Designing a Minibinder Against Outer Membrane Protein X

A β-sheet offers few deep pockets, so a binder must find its grip by fitting side chains across a broad surface. The site on outer membrane protein X is such a surface, with aliphatic and aromatic side chains, bare patches at glycines, and polar loops at the edges. Every structure and binding effect described here is computed, not measured.

Target sequence: MKYKSVVLSILFASHVNAADLYLIAGGFSKHYDPAGQNEIHPSIGVQYDNFSVIYVQKNSIEKQSIQVSWSDDFYQSEWVNVGYRLGLATGYDTGTKFDDNKRTYHGVDWGHGIAPVAAIELTIPTPVPKLSIMVDGMWNAVVFGVKYQFN

Starting binder, with 72 residues and three helices: NNDDSDLELFFEFARILLEAARENDDDDDDGDDEEERRRLKDILRRIRPIMKEHYGDDVPEDVFDLFESFLQ

Here is the predicted structure of the unmutated complex.
């Protein structure tokens, strides 16, 4: 039980600053090994401090998805912040047909179409204040979006 | 202070997102891109006045316009 307590403490204690509120919008992806996946993911989300809820209209297998995730940066500079994003997403039911029924999803499904989210996330500032580009490197794809900090 | 108010805004925003997902539960593949885009724009339209009321002049109107264009 010691390692579970340590991991949980790290995730919740990684920020001691005032909470930030963000608007997230996505986006598109590029899969490393293309297999007919959808690469256009219109989405909108909200992040409070480390915790996000993101509505994805159409995921990689052409299904609606809700993501909940925890994110934190471990490197910060004027040019880029580097961090991670860990969470869960819906809409990844095993057996789902996509790409005009030419493909069947056999990827990760932890039950009820729930798949893990794990990414290294780059946050790249833009010339517009408080507006950044998000680049998430995942095991199967890179995903692009934007993030705006309200406060 | 602001942290409590921001958390309430987060839950209101999250609720709007989850309601959109539930209302869409049986409409997953019609290929009606305009309806799908309109739904995302409606989410932003619901959120925009809430954020403006809370943050006032600190939230530029151009940011919401940019996000609406990005989702087009």
């Amino acid at each position: 039980m010691k390692y579970k307590s340590v991991v949980l403490s790290i995730l919740f204690a990684s920020h001691v600053n005032a909470a930030d509120l963000y608007l997230i919008a996505g986006g598109f992806s590029k899969h490393y090994d293309p297999a007919g996946q959808n690469e256009i993911h219109p989405s909108i989300g909200v992040q409070y401090d480390n915790f996000s809820v993101i509505y994805v209209q159409k995921n990689s297998i052409e299904k609606q998805s809700i993501q909940v995730s925890w994110s934190d940066d471990f490197y910060q500079s004027e040019w880029v912040n580097v961090g991670y994003r860990l969470g869960l997403a819906t809409g990844y039911d095993t057996g789902t047909k996509f790409d005009d029924n030419k493909r069947t999803y056999h990827g990760v499904d932890w039950g009820h179409g729930i798949a893990p989210v794990a990414a290294i996330e780059l946050t790249i500032p833009t010339p517009v204040p408080k507006l950044s580009i998000m680049v998430d490197g995942m095991w199967n794809a890179v995903v692009f979006g934007v993030k705006y900090q309200f406060n | 202070n602001n942290d409590d108010s921001d958390l309430e805004l987060f839950f209101e925003f999250a609720r709007i997102l989850l309601e959109a997902a539930r209302e869409n539960d049986d409409d997953d593949d019609d290929g009606d891109d305009e309806e799908e885009r309109r739904r995302l724009k409606d989410i932003l339209r619901r959120i925009r006045p809430i954020m403006k009321e809370h943050y006032g002049d600190d939230v530029p109107e151009d940011v919401f316009d940019l996000f609406e264009s990005f989702l087009q």

Each trial mutates the baseline, the best binder so far, and its mutations are carried forward only if the prediction improves.

Trial 1. The A21P+N24L variant is predicted to bind about as well as the baseline. In helix 1, Pro21 keeps alanine's packing on target Tyr55 and Ile66 but trades a backbone hydrogen bond to Gln64 for packing. Leu24, in the following loop, cannot form asparagine's hydrogen bond to target Gln64. These polar contacts appear dispensable, or offset by new packing.

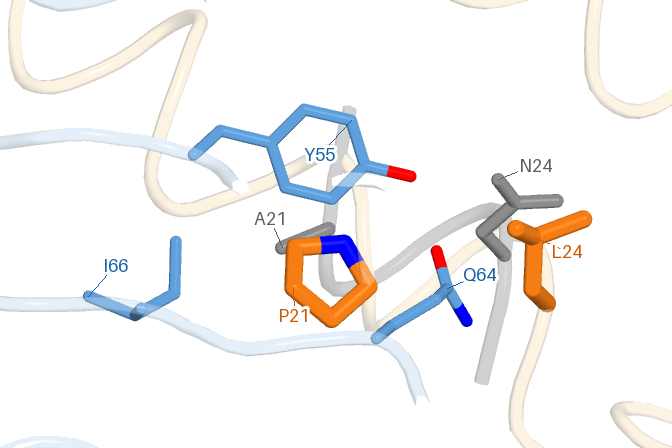
A21P+N24L beside target Tyr55, Gln64 and Ile66, with old side chains gray, new ones orange and target residues blue. Each close-up shows one of several predicted models, with close polar atoms joined by dashes; some don't hold up in repeat predictions, and the text doesn't count them.

Trial 2. F70R lowers the predicted affinity. Phe70 in helix 3 lies on target Ala25, Gly26, Gly27 and Val146, whereas arginine makes no lasting contact. A flat, nonpolar ring probably suits this bare patch better than a flexible, charged chain.

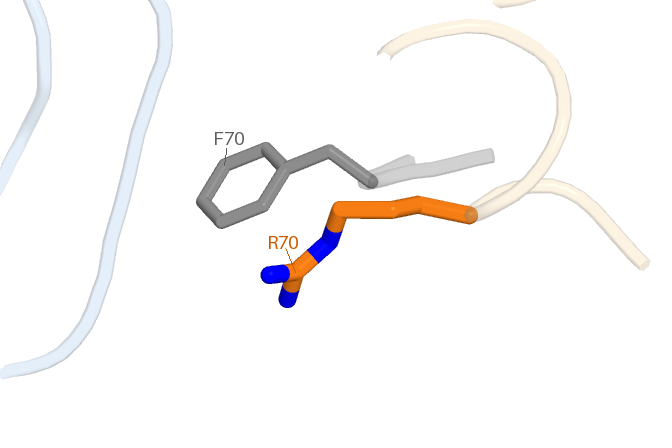
F70R, with the old binder laid onto the new pose and no target residue close enough to draw.

Trial 3. The binder with E36R+L71Y is expected to bind more avidly and becomes the baseline. In helix 3, Leu71 only grazes the sheet, but Tyr71 packs on target Pro42 and Ile44 and hydrogen-bonds to the Ser43 backbone. Arg36 in helix 2 keeps glutamate's packing on target Gln57 and adds a backbone hydrogen bond, though it sits near the like-charged Lys58. Either mutation could account for the gain.

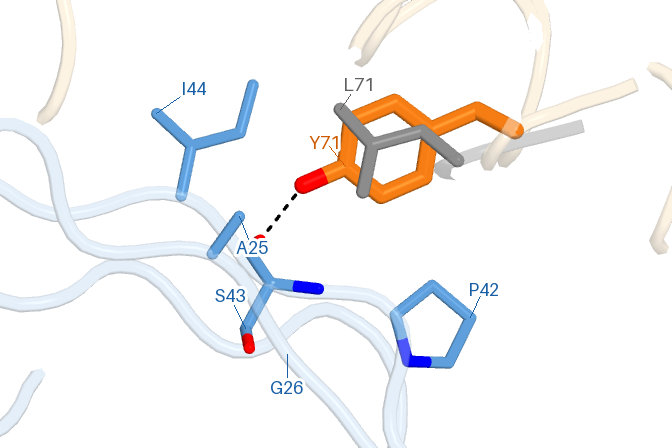
L71Y with target Ala25, Gly26, Pro42, Ser43 and Ile44.

Trial 4. For N24H+F70H, the prediction is far worse binding. In the baseline, loop residue Asn24 hydrogen-bonds to target Gln64, and Phe70 rests on target Gly26. The variant cannot be placed reliably on the target, so its contacts are unknown and neither histidine can be singled out.

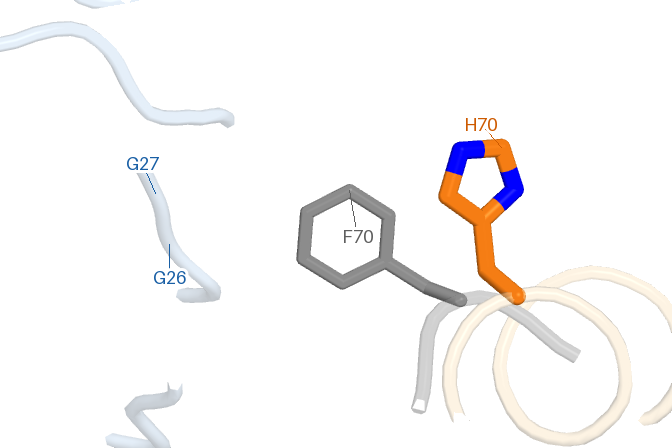
F70H near target Gly26 and Gly27, with the variant laid onto the earlier design's pose.

Trial 5. A21G+L40I leaves the computed affinity essentially unchanged. Gly21 retains the backbone hydrogen bond to target Gln64 but, lacking a methyl group, loses packing on target Tyr55 and Ile66. In helix 2, Ile40 preserves leucine's contacts with target Pro42, Ile44, Tyr55 and Gln57 and adds Ser43. A small loss and gain may cancel.

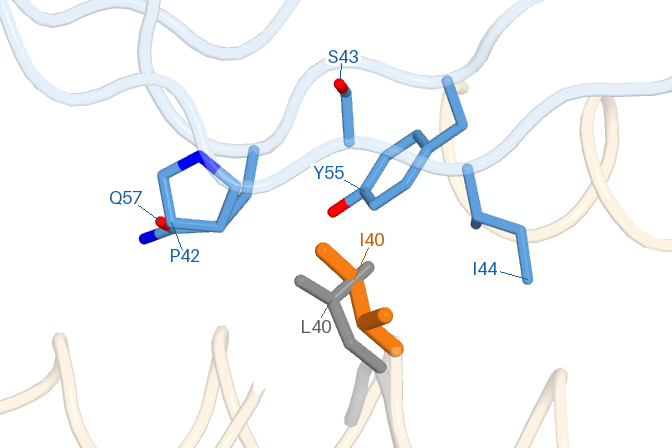
L40I with target Pro42, Ser43, Ile44, Tyr55 and Gln57.

Trial 6. With F70H alone, the binder is expected to bind less avidly. Histidine only brushes target Gly26 and Gly27, where phenylalanine packs on Gly26. Together with F70R, this suggests that the position needs a nonpolar face, which a smaller, polar ring fails to supply.

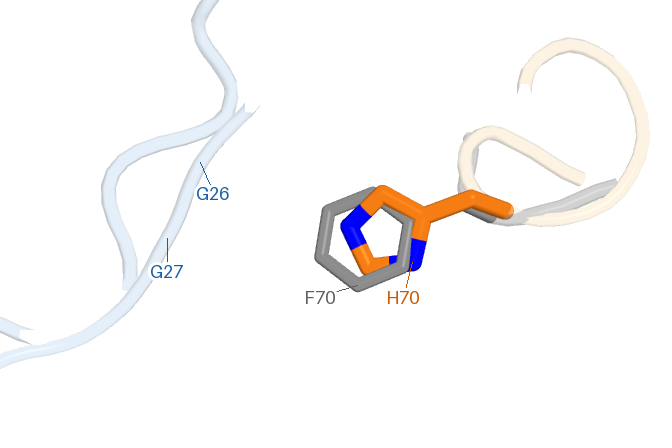
F70H beside target Gly26 and Gly27.

Trial 7. The L9V+V59I variant binds about the same in the model. Position 9 in helix 1 still packs on target Leu21, and loop position 59 on target Phe150. Both exchanges preserve aliphatic character, which may matter more here than exact size.

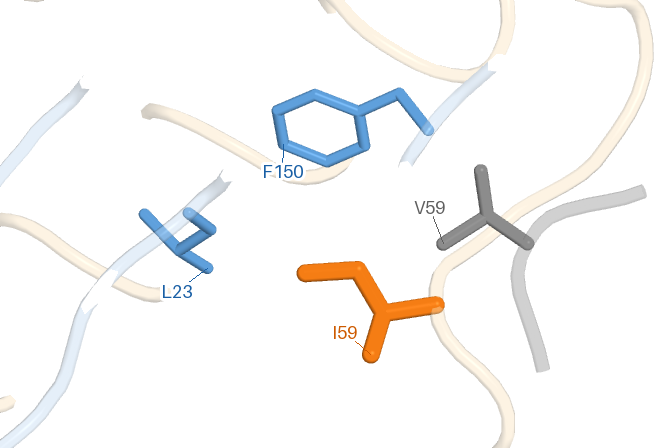
V59I with target Leu23 and Phe150, the old binder laid onto the new pose.

Trial 8. L40M raises the predicted affinity and joins the baseline. Met40 keeps leucine's contacts and reaches target Ser43, while binder Phe67 regains packing on target Leu131. Both additions also appear in trial 5 without a net gain, so the advantage may lie in how closely the flexible, unbranched methionine fits the sheet.

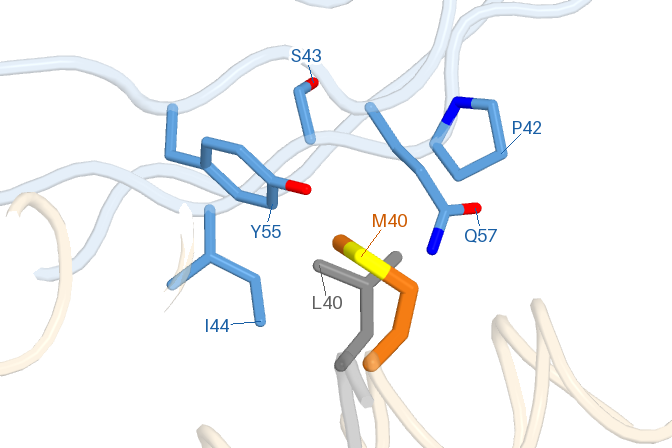
L40M with target Pro42, Ser43, Ile44, Tyr55 and Gln57.

Trial 9. The binder with I47M is expected to bind far less avidly. Ile47 in helix 2 scarcely reaches target Ile44, and methionine packs against it. However, binder Phe10 loses target Leu21, and binder Phe13 loses target Leu23 and Ile44. Methionine may disturb how the helices fit together, although the contacts alone do not explain so large a drop.

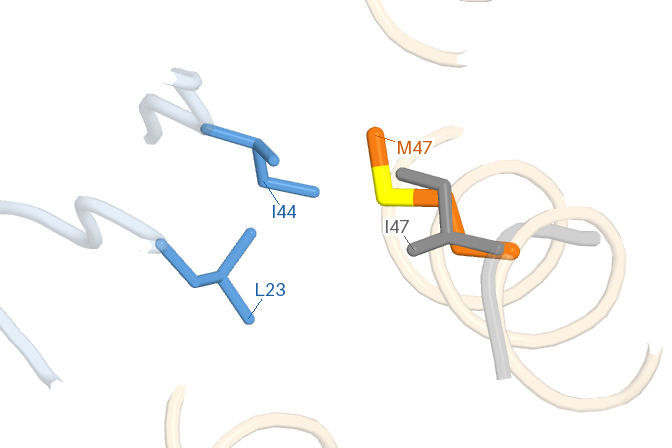
I47M with target Leu23 and Ile44.

Trial 10. For R39H+Y55V, both in helix 2, the model gives worse binding. His39 packs on target Tyr55, whereas arginine only skims target Gln57. The binder's own Tyr55 spans target Leu21, Phe150 and Asn151, but valine reaches only Phe150. Losing the broad ring is a plausible cause, though it is not tested alone.

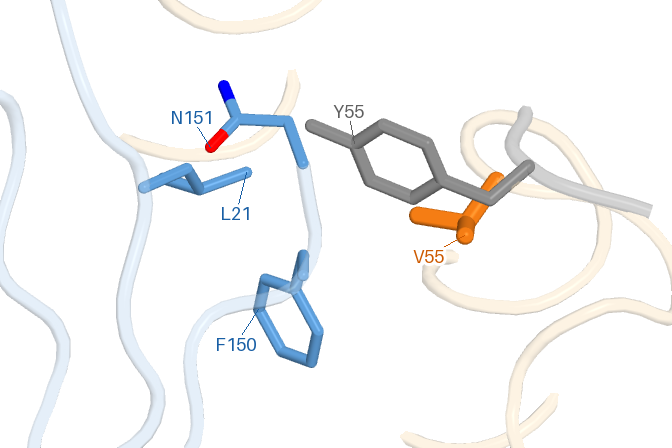
Y55V with target Leu21, Phe150 and Asn151.

Trial 11. D28M+Q72N raises the computed affinity, and both mutations enter the baseline. Neither loop position 28 nor C-terminal position 72 makes a persistent target contact before or after, so contacts do not explain the gain. Removing a charge from a very acidic loop might act indirectly.

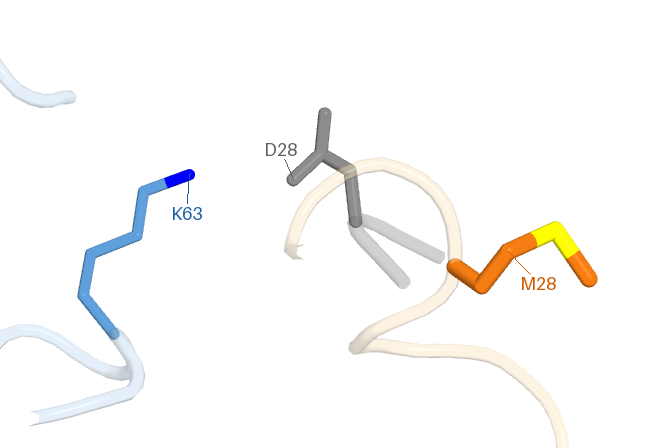
D28M near target Lys63.

Trial 12. With F13L+D25A, the binder is expected to bind about as avidly as the baseline. Phe13 in helix 1 covers target Leu23, Ile44, Gly45, Val46 and Phe150, but leucine retains only Val46. Binder Phe64 now reaches target Leu23 and may compensate. Loop position 25 stays out of steady contact.

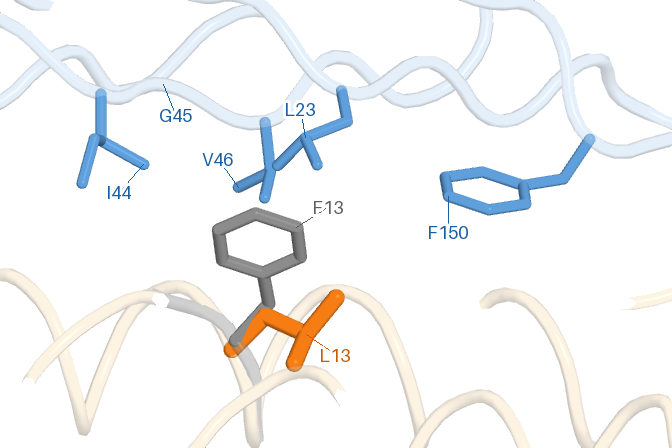
F13L with target Leu23, Ile44, Gly45, Val46 and Phe150.

Trial 13. The P49K+M51L variant is predicted to bind about the same. In helix 2, neither residue at position 49 engages the target, and Leu51 keeps methionine's packing on target Phe150 but loses Leu21. Binder Phe10 and Phe13 shed the same contacts as in trial 9, so those losses need not be costly.

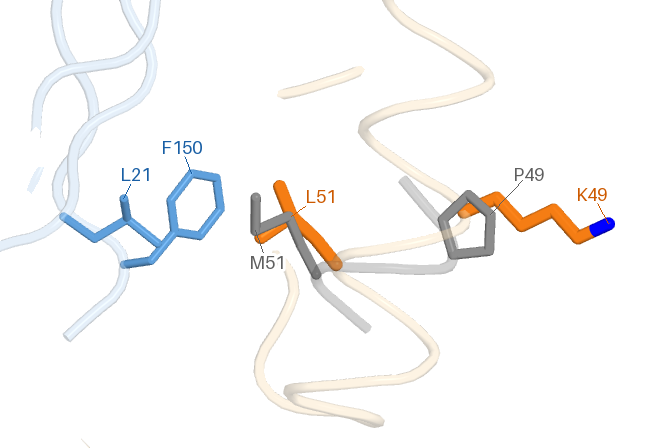
M51L+P49K with target Leu21 and Phe150.

Trial 14. A20T+M51L sharply lowers the predicted affinity. Leu51 again touches only target Phe150. In helix 1, Thr20 packs on target Tyr55, which alanine hardly reaches, and binder Asn24 loses its hydrogen bond to that tyrosine. Since M51L is tolerated alongside P49K, suspicion falls on threonine, whose β-branch suits helices poorly, but it is not isolated.

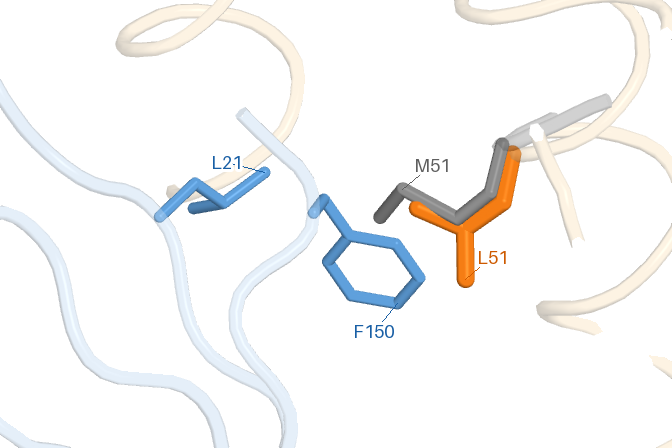
M51L with target Leu21 and Phe150.

Trial 15. With F13L alone, the binder is expected to bind about as avidly as the baseline. Leucine again contacts only target Val46, and binder Phe64 again picks up target Leu23. The aromatic ring therefore seems replaceable by a smaller hydrophobic group.

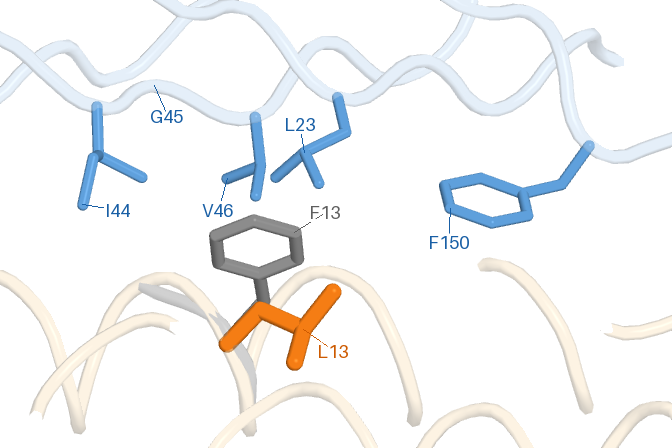
F13L with target Leu23, Ile44, Gly45, Val46 and Phe150.

Trial 16. For N2S, the predicted binding is about the same. Neither small polar residue holds a contact with the target, as befits a position at the loose N-terminus.

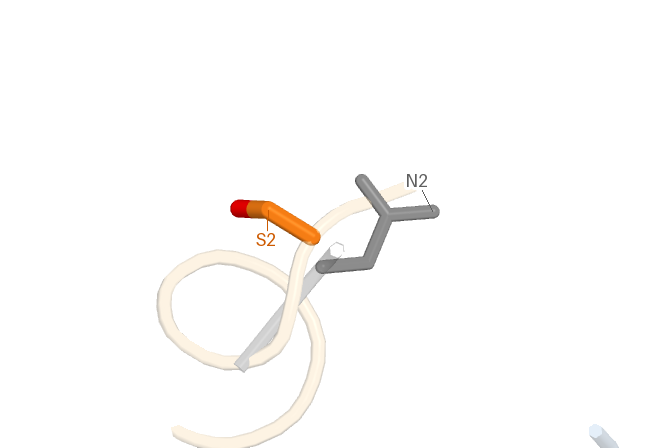
N2S, with no target residue close enough to draw.

Trial 17. F13H+I47V greatly lowers the computed affinity. His13 retains only target Val46, and Val47 loses isoleucine's marginal contact with target Ile44. Leu13 has the same reduced footprint without penalty, so the likelier causes are a polar ring on a hydrophobic patch, poorer packing around position 47, or both.

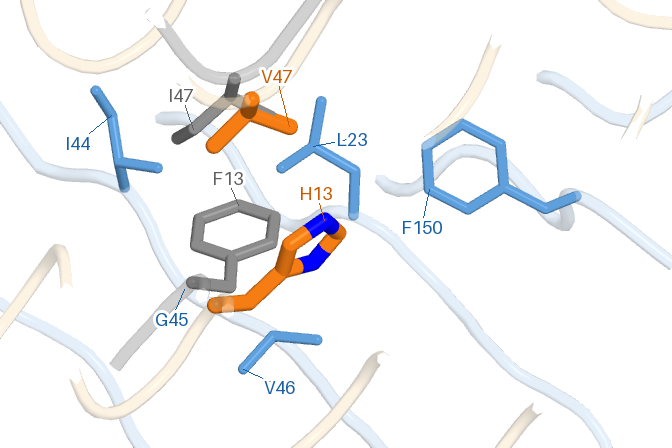
F13H+I47V with target Leu23, Ile44, Gly45, Val46 and Phe150.

Trial 18. The binder with D3N is expected to bind about as avidly as the baseline. At the start of helix 1, Asn3 keeps the backbone hydrogen bond to target Tyr48 but loses aspartate's packing on Ala18 and hydrogen bond to the Ala19 backbone. These peripheral contacts seem to contribute little.

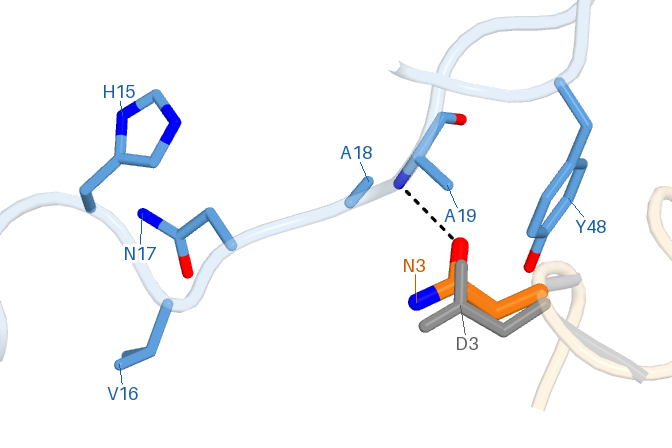
D3N with target His15, Val16, Asn17, Ala18, Ala19 and Tyr48.

The best design is that of trial 11, carrying D28M+E36R+L40M+L71Y+Q72N. It is predicted to bind far better than the starting binder, with a confidently modelled interface.

Final sequence: NNDDSDLELFFEFARILLEAARENDDDMDDGDDEERRRRMKDILRRIRPIMKEHYGDDVPEDVFDLFESFYN

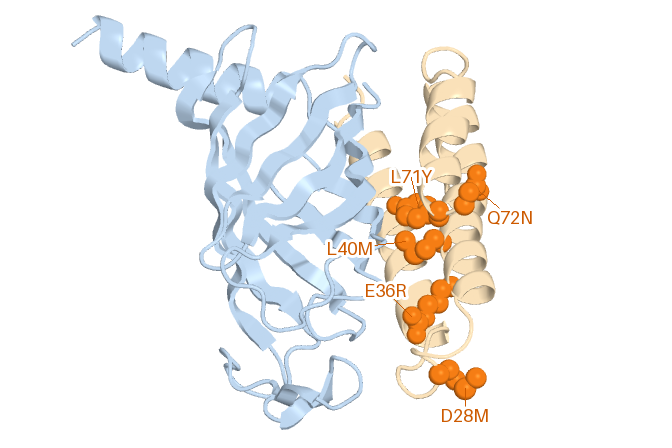
The final complex, with the target pale blue, the binder pale orange and side chains that differ from the start as orange spheres.

The predictions favor broad nonpolar coverage of this sheet. Binder Phe10, Phe13 and Leu17 cover the strands around target Val46, and leucine can serve at position 13. Methionine is preferred to leucine at 40, over target Pro42 to Ile44. Beside it, Tyr71, gained together with Arg36, combines ring packing with hydrogen bonds to the target backbone. Binder Met51, Tyr55 and Phe64 surround target Phe150, while binder Phe67 and Phe70 cover the region around target Ala25 and Val146.

The predictions disfavor arginine or histidine at binder position 70 and methionine in place of Ile47. Less certainly, because they appear only in pairs, they argue against His13, Thr20, His24, His39, Val47 and Val55. Peripheral hydrogen bonds appear more expendable than hydrophobic character, and an added contact does not by itself imply stronger predicted binding.